User: What surface of the target does this minibinder cover? The target is an HTH arsR-type domain-containing protein from Actinomycetes.

Target sequence: MPDTFPLSAAKAADLAACHRALGDPVRLRILSVILAAENQESCVNEVAAHFDLTQPTVSHHLKVLHEAKLVNRERRGNWIYYSAAPNIAAMVTRFLPAI

Starting binder: PSEEVFEKAKEKYKELLERAKAGEDIESVIEEMKEAFREFVRDVAREEGRELDSPEALEELLLDLVEYINLNMKGMTEEENKLFAKILDGVL

Structure prediction before any mutation:
């Protein structure tokens, strides 16, 4: 179910945090690489290979996205894989008019 | 984590790796490596003031540290990577 309006202070804060995390062109590009990847998941070195960015820079941005709950992460062996959160499309579209 | 805590953990890992290469019982060395990794986690939690009061909090710190290690460890061989993965399976 969509959020009830008007938004509570807590829900407004959560939503603002998500939009702050999305309000960065590098993070948007990183997220788009993950969404375009096979099975919609990727890791730091694969993401970095798409850009002229260092792995620590990519890791930092992925941490910001993860703290905003826009990506999930899972360990496989000694690698960490990031995937788009299942509700990310709803988060992006729910305050935009239907087109 | 601080450079001091990370370097301490790296020194312990290198010591244990050399003991394994020198022919010590590999299963015993692996168990020491798992305990050394658990101590590293506790050291970082203490240093950063993190509460490890839920399985989720512990897992989040462990995943942060795995990524930190991947970014800051140079020249790990394929065999060393497989060993690290095995250690993590036993901790996580």
């Amino acid at each position: 179910m969509p959020d009830t309006f008007p938004l509570s202070a807590a829900k407004a804060a959560d939503l603002a945090a998500c939009h702050r995390a999305l309000g960065d062109p590098v993070r948007l590009r990183i997220l788009s690489v993950i969404l375009a990847a096979e099975n919609q998941e990727s890791c730091v070195n694969e993401v970095a290979a798409h850009f002229d960015l260092t792995q620590p820079t990519v890791s930092h941005h992925l941490k910001v996205l993860h703290e905003a709950k826009l990506v999930n992460r899972e360990r496989r062996g000694n690698w960490i894989y990031y995937s788009a959160a299942p509700n990310i499309a709803a988060m992006v579209t729910r305050f935009l008019p239907a087109i | 984590p601080s450079e001091e805590v990370f370097e301490k953990a790296k020194e312990k890992y290198k010591e244990l790796l050399e003991r394994a290469k020198a022919g010590e019982d590999i299963e015993s060395v692996i168990e020491e490596m798992k305990e050394a990794f658990r101590e590293f986690v506790r050291d970082v939690a203490r240093e950063e003031g993190r509460e490890l009061d839920s399985p989720e909090a512990l897992e989040e710190l462990l995943l942060d540290l795995v990524e930190y290690i991947n970014l800051n460890m140079k020249g790990m061989t394929e065999e060393e990577n497989k060993l690290f993965a095995k250690i993590l399976d036993g901790v996580l």

Advisor: It covers a helical patch around the target's Gln55 and Ser59, plus the strands and loop from Arg73 to Tyr82, mainly using its own helices 3 and 4. All structures and changes in binding here are computational predictions, unconfirmed by measurement.

User: With the starting binder as the reference, what do p.Asn70Leu, p.Leu71Tyr and p.Phe84Lys do?

Advisor: This variant comes out far behind in the prediction. In the reference, Asn70 hydrogen-bonds to the backbone of target Asn78, Leu71 rests against target Gln55, Pro56 and Ser59, and Phe84 against target Asn78. Leucine's side chain cannot hydrogen-bond, but the variant has no reliable placement, and no single substitution can be blamed.

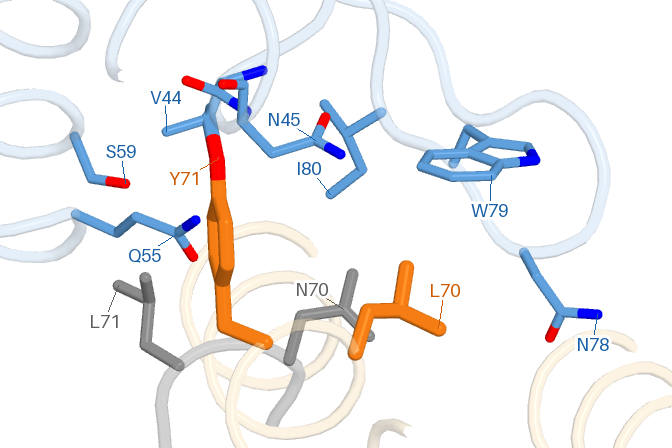
Binder p.Leu71Tyr and p.Asn70Leu near target Gln55, Ser59 and Asn78, with old side chains gray, new ones orange and target residues blue. Dashes in these pictures mark polar contacts in a single prediction; some don't hold up in repeat predictions, and the text doesn't count them.

User: What about p.Glu67Thr, p.Asn70Gln and p.Leu71Ile?

Advisor: They fall far behind in the prediction, with no dependable pose. Binder Glu67 hydrogen-bonds to target Ser59 and Tyr82, which threonine may be too short to reach. Threonine and isoleucine also branch near the backbone, which could unsettle helix 3.

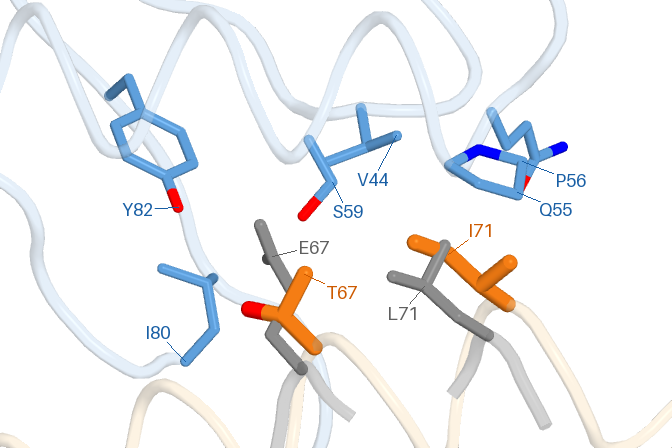
Binder p.Leu71Ile and p.Glu67Thr beside target Gln55, Ser59 and Tyr82.

User: And p.Glu60Ser, p.Glu67Trp and p.Asn70Thr?

Advisor: The prediction puts them far behind, and the binder's position is uncertain. Its Glu60 normally forms a salt bridge with target Arg73. Removing that charge while putting a bulky ring in Glu67's polar site may contribute.

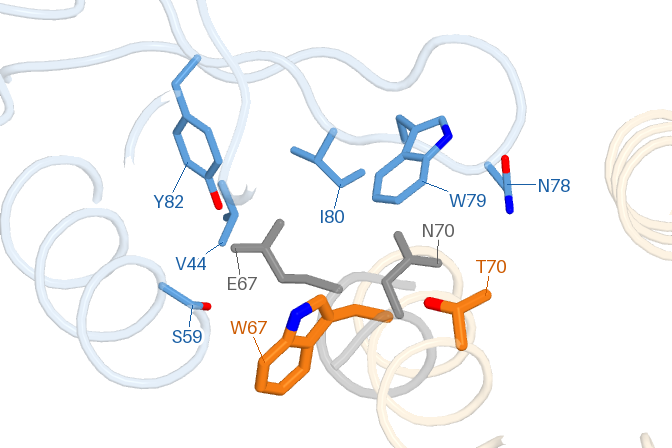
Binder p.Glu67Trp and p.Asn70Thr overlaid on the reference pose near target Ser59, Asn78 and Tyr82.

User: How do p.Asp64Glu, p.Ala85Met and p.Leu92Val fare?

Advisor: They come out far behind in the prediction, without a trustworthy pose. In the reference, Asp64 pairs with target Arg73, Ala85 sits against target Gly77, and Leu92 touches target Arg75. Methionine might crowd the target's loop, though its effect is not isolated.

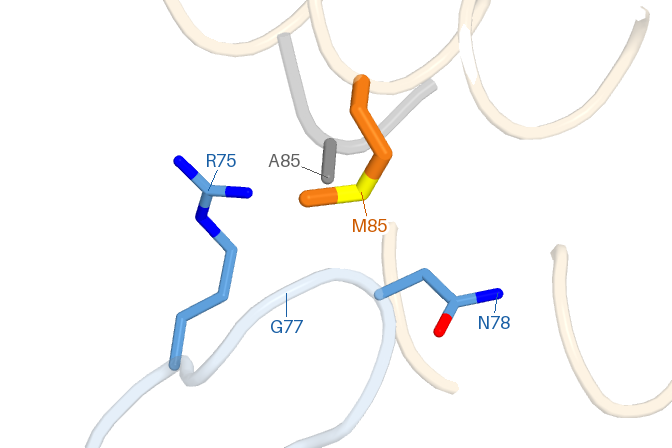
Binder p.Ala85Met beside target Arg75, Gly77 and Asn78.

User: What happens with p.Tyr13Phe, p.Ala45Ser and p.Lys82Glu?

Advisor: This variant comes out ahead in the prediction and becomes the reference, keeping all three substitutions. These positions, in binder helices 1, 2 and 4, make no lasting target contact before or after, so contacts do not explain the gain. An effect on the binder's fold or overall charge is possible.

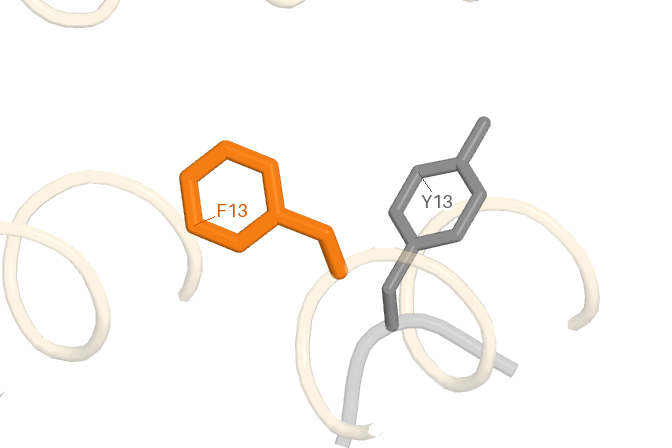
Binder p.Tyr13Phe, with the old binder overlaid on the new pose and no target residue close enough to draw.

User: What do p.Glu67Trp, p.Phe84Asn and p.Asp89Tyr do on that background?

Advisor: They land far behind in the prediction, with no credible placement. Tryptophan again replaces the glutamate that bonds to target Ser59 and Tyr82, asparagine offers target Asn78 less surface than Phe84, and tyrosine cannot reproduce Asp89's salt bridge to target Arg75. Any of these could matter.

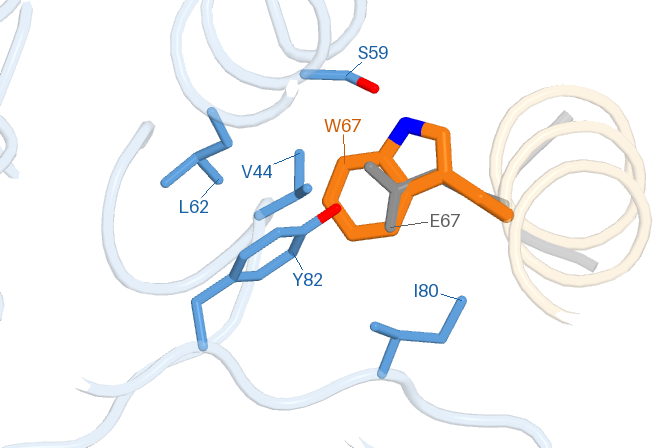
Binder p.Glu67Trp overlaid on the reference pose near target Val44, Ser59 and Tyr82.

User: And p.Glu60Asp alone?

Advisor: It comes out about level in the prediction, so the reference stays. Aspartate keeps both the backbone hydrogen bond and the salt bridge with target Arg73, suggesting that a shorter acid serves about equally well.

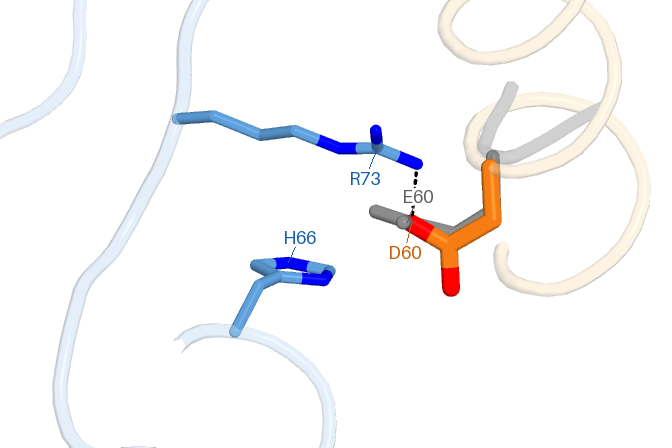
Binder p.Glu60Asp near target His66 and Arg73.

User: What about p.Glu60Phe, p.Glu67Gln and p.Leu71His?

Advisor: The variant is far behind in the prediction. It adopts a different pose, with Phe60 lying against target Arg73, Glu74, Arg75 and Ile80 without the salt bridge. Gln67 leaves target Ser59 and Tyr82 for Asn78 and Trp79, while His71 only grazes target Asn45 and Gln55. The new contacts apparently cannot replace the old.

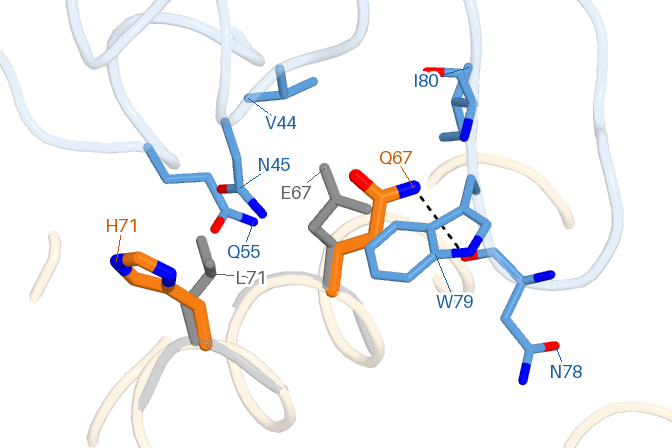
Binder p.Glu67Gln and p.Leu71His near target Gln55, Asn78 and Trp79, with the old binder overlaid on the new pose.

User: How does p.Lys10Tyr do?

Advisor: It comes out ahead in the prediction and joins the reference. Neither side chain at this helix 1 position makes sustained target contact, yet the interface shifts. Binder Glu67 gains a salt bridge to target Arg73 and contact with target Val44, and binder Val66 reaches target Arg75, while binder Leu71 leaves target Pro56 and Ser59. Tyrosine may act indirectly, by altering how the binder's helices sit.

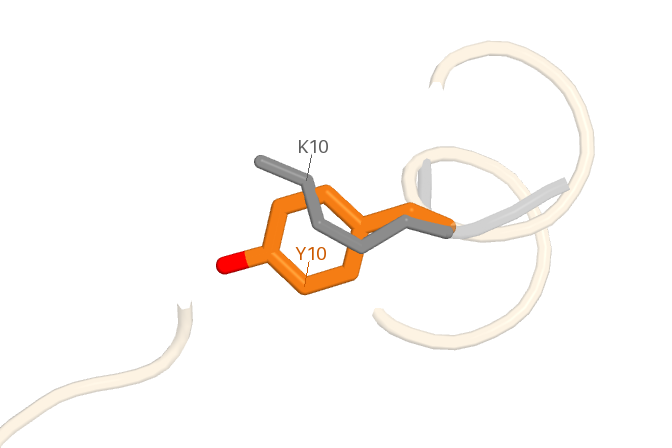
Binder p.Lys10Tyr, with the old binder overlaid on the new pose and no target residue within drawing range.

User: What do p.Leu63Asp, p.Asp64Gln and p.Asn70Gln do together?

Advisor: They drop far behind in the prediction. Binder Leu63 lies across target Arg73, Arg75 and Ile80, whereas aspartate retains only Arg75, adding a salt bridge. Gln64 loses the salt bridge to target Arg73. Gln70 still bonds to target Asn45 and Asn78 but gives up the contacts that Asn70 makes in this reference with target Val44 and Ile80.

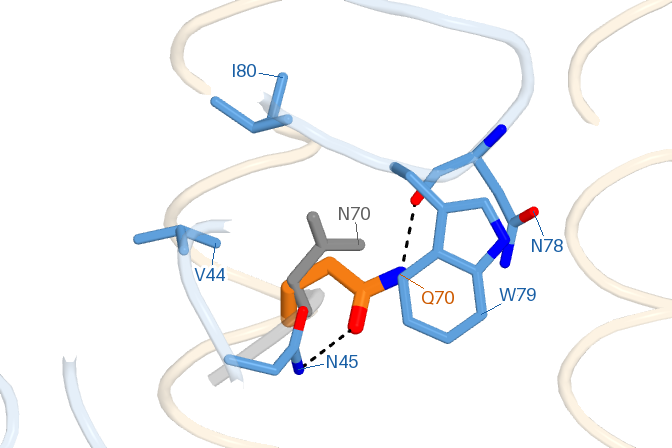
Binder p.Asn70Gln among target Val44, Asn45, Asn78, Trp79 and Ile80.

User: And p.Leu63Asp by itself?

Advisor: Even alone, it comes out far behind in the prediction. Aspartate forms salt bridges with target Arg73 and Arg75 and still touches target Ile80, but binder Glu67 loses its own bridge to Arg73, and binder Glu67 and Asn70 both leave target Val44. The target's isoleucine and the hydrocarbon stems of its arginines probably suit a nonpolar partner better than a charge that is costly to strip of water.

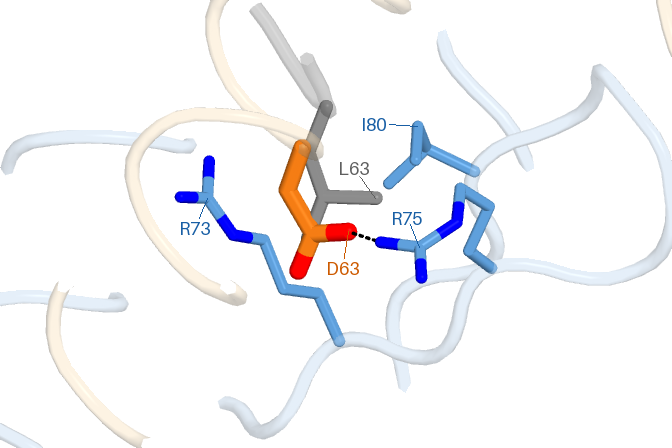
Binder p.Leu63Asp against target Arg73, Arg75 and Ile80.

User: What about p.Ile87Leu?

Advisor: The prediction has it roughly even, and it is not kept. Neither hydrophobic side chain at this helix 4 position holds a target contact. Binder Glu60 loses its backbone hydrogen bond to target Arg73, apparently at little cost.

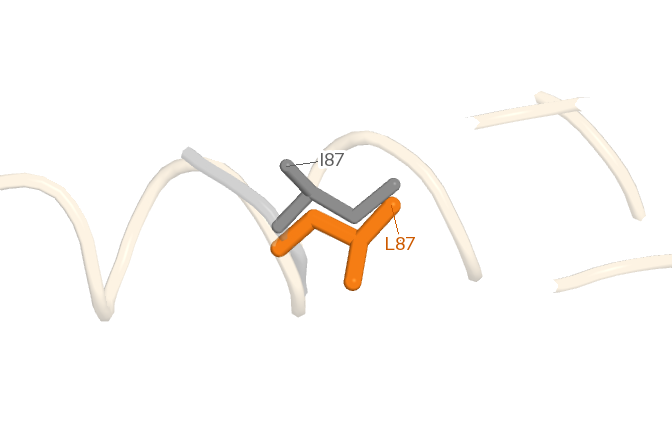
Binder p.Ile87Leu, with no target residue near enough to show.

User: How does p.Glu67Lys fare?

Advisor: It falls far behind in the prediction, and no reliable pose emerges. Glutamate here touches target Val44, hydrogen-bonds to target Ser59 and Tyr82, and pairs with target Arg73. Lysine cannot accept hydrogen bonds and would likely repel that arginine.

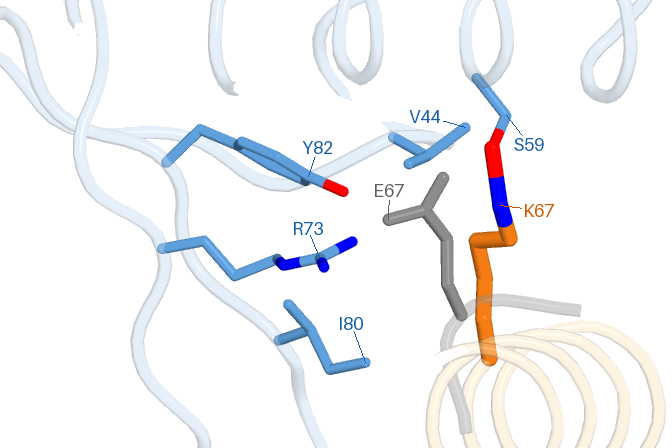
Binder p.Glu67Lys near target Val44, Ser59, Arg73 and Tyr82.

User: And p.Glu60Gln?

Advisor: That comes out far behind in the prediction. Glutamine still hydrogen-bonds to target Arg73, but the salt bridge is gone, as is binder Glu67's bridge to the same arginine. Since aspartate is tolerated here and the similarly sized amide is not, negative charge seems to be what counts.

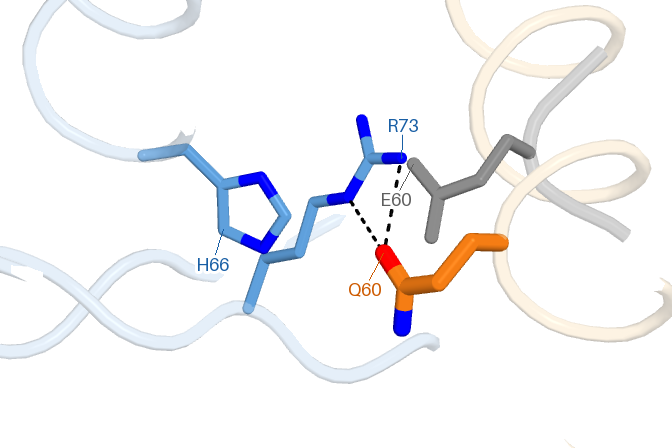
Binder p.Glu60Gln near target His66 and Arg73.

User: What does p.Glu67Arg do?

Advisor: The prediction leaves it far behind, with its placement unresolved. Like lysine, arginine brings positive charge toward target Arg73 and removes the acceptor for target Ser59 and Tyr82. Both results suggest that this site favors an acid over a base.

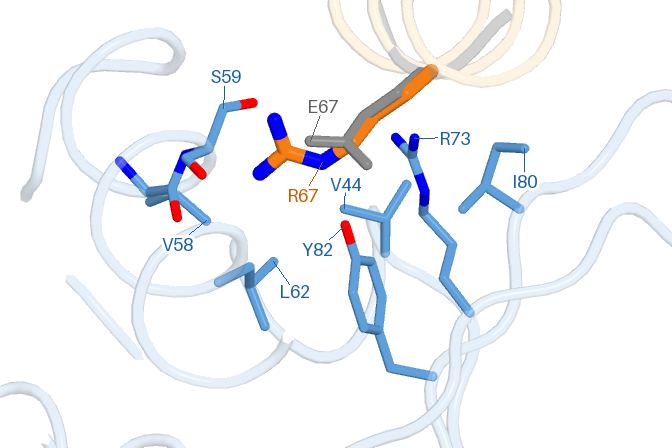
Binder p.Glu67Arg overlaid on the reference pose near target Ser59, Arg73 and Tyr82.

User: What about p.Asn70Gln, p.Leu88Glu and p.Asp89His?

Advisor: Together they come out far behind in the prediction, lacking a dependable pose. Glutamine may be too long for Asn70's niche by the backbone of target Asn78 and Ile80. Glutamate puts charge where Leu88 leans on target Arg75 and Asn78, and histidine removes the acid paired with that arginine. Their effects cannot be separated.

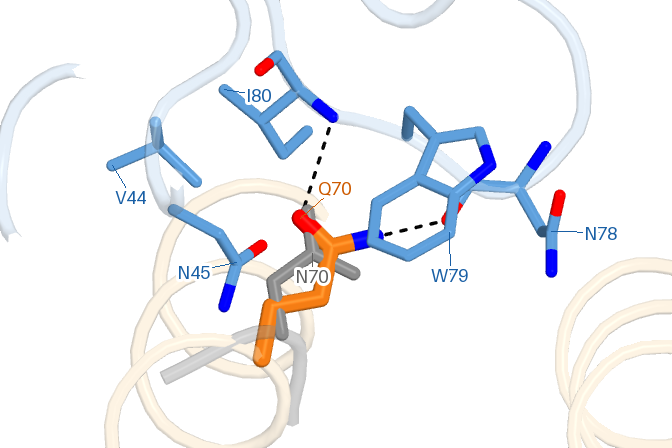
Binder p.Asn70Gln beside target Asn45, Asn78, Trp79 and Ile80.

User: And p.Glu60Lys, p.Val66Ile and p.Leu71Pro?

Advisor: This variant trails far behind in the prediction, with no convincing placement. Lysine reverses the charge facing target Arg73, isoleucine adds bulk against target Arg75 and Ile80, and proline could distort helix 3 where Leu71 meets target Val44 and Gln55. The comparatively mild isoleucine cannot be judged in this company.

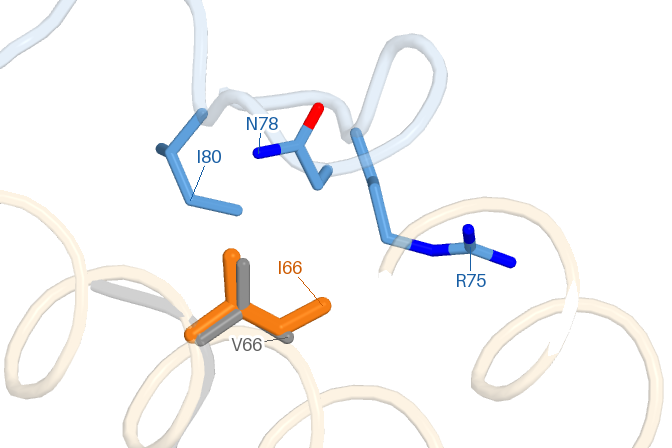
Binder p.Val66Ile overlaid on the reference pose near target Arg75, Asn78 and Ile80.

User: How does p.Phe84Pro do?

Advisor: It comes out far behind in the prediction. Phenylalanine rests against target Asn78, which proline only brushes, and binder Glu67 loses its packing against target Val44 and Tyr82 and its bridge to target Arg73. Both the missing ring and a disturbed helix 4 could contribute.

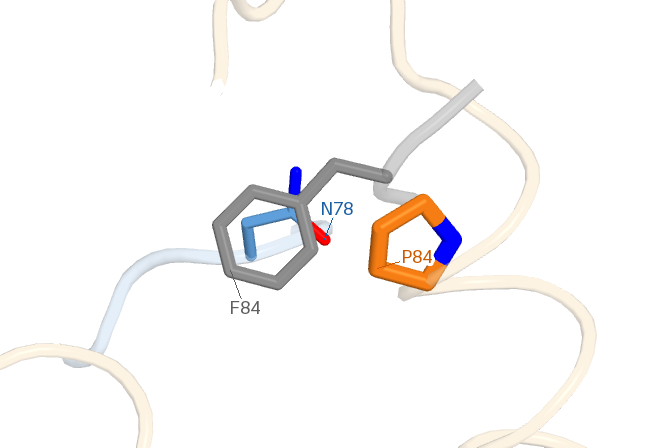
Binder p.Phe84Pro beside target Asn78.

User: Which design is best overall?

Advisor: The one carrying p.Lys10Tyr, p.Tyr13Phe, p.Ala45Ser and p.Lys82Glu comes out far ahead of the start in the prediction, with a confidently modelled interface.

Final binder: PSEEVFEKAYEKFKELLERAKAGEDIESVIEEMKEAFREFVRDVSREEGRELDSPEALEELLLDLVEYINLNMKGMTEEENELFAKILDGVL

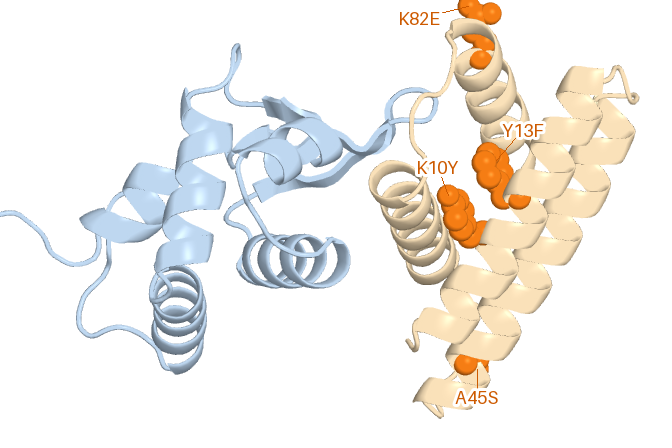
The whole final complex, with the target pale blue, the binder pale orange and side chains that differ from the start as orange spheres.

User: So what does this target want from a binder?

Advisor: The predictions favor acids facing the target's Arg73: glutamate or aspartate at binder position 60, and glutamate at 67, where it also bonds to target Ser59 and Tyr82. They favor nonpolar leucine at 63, against target Arg73, Arg75 and Ile80, and phenylalanine over proline at 84, against target Asn78.

The best model also uses binder Asp64 and Asp89 for salt bridges, Asn70 and Asn81 for hydrogen bonds to the target's loop, and Val66, Leu71, Ala85 and Leu88 for close packing, though none is varied alone.

The changes to avoid are removing the charge at 60, reversing it at 67, placing aspartate at 63 and putting proline at 84. The predicted gains all come from positions without lasting target contact, so the favored approach is to preserve the contact face of helices 3 and 4 and vary the structure around it.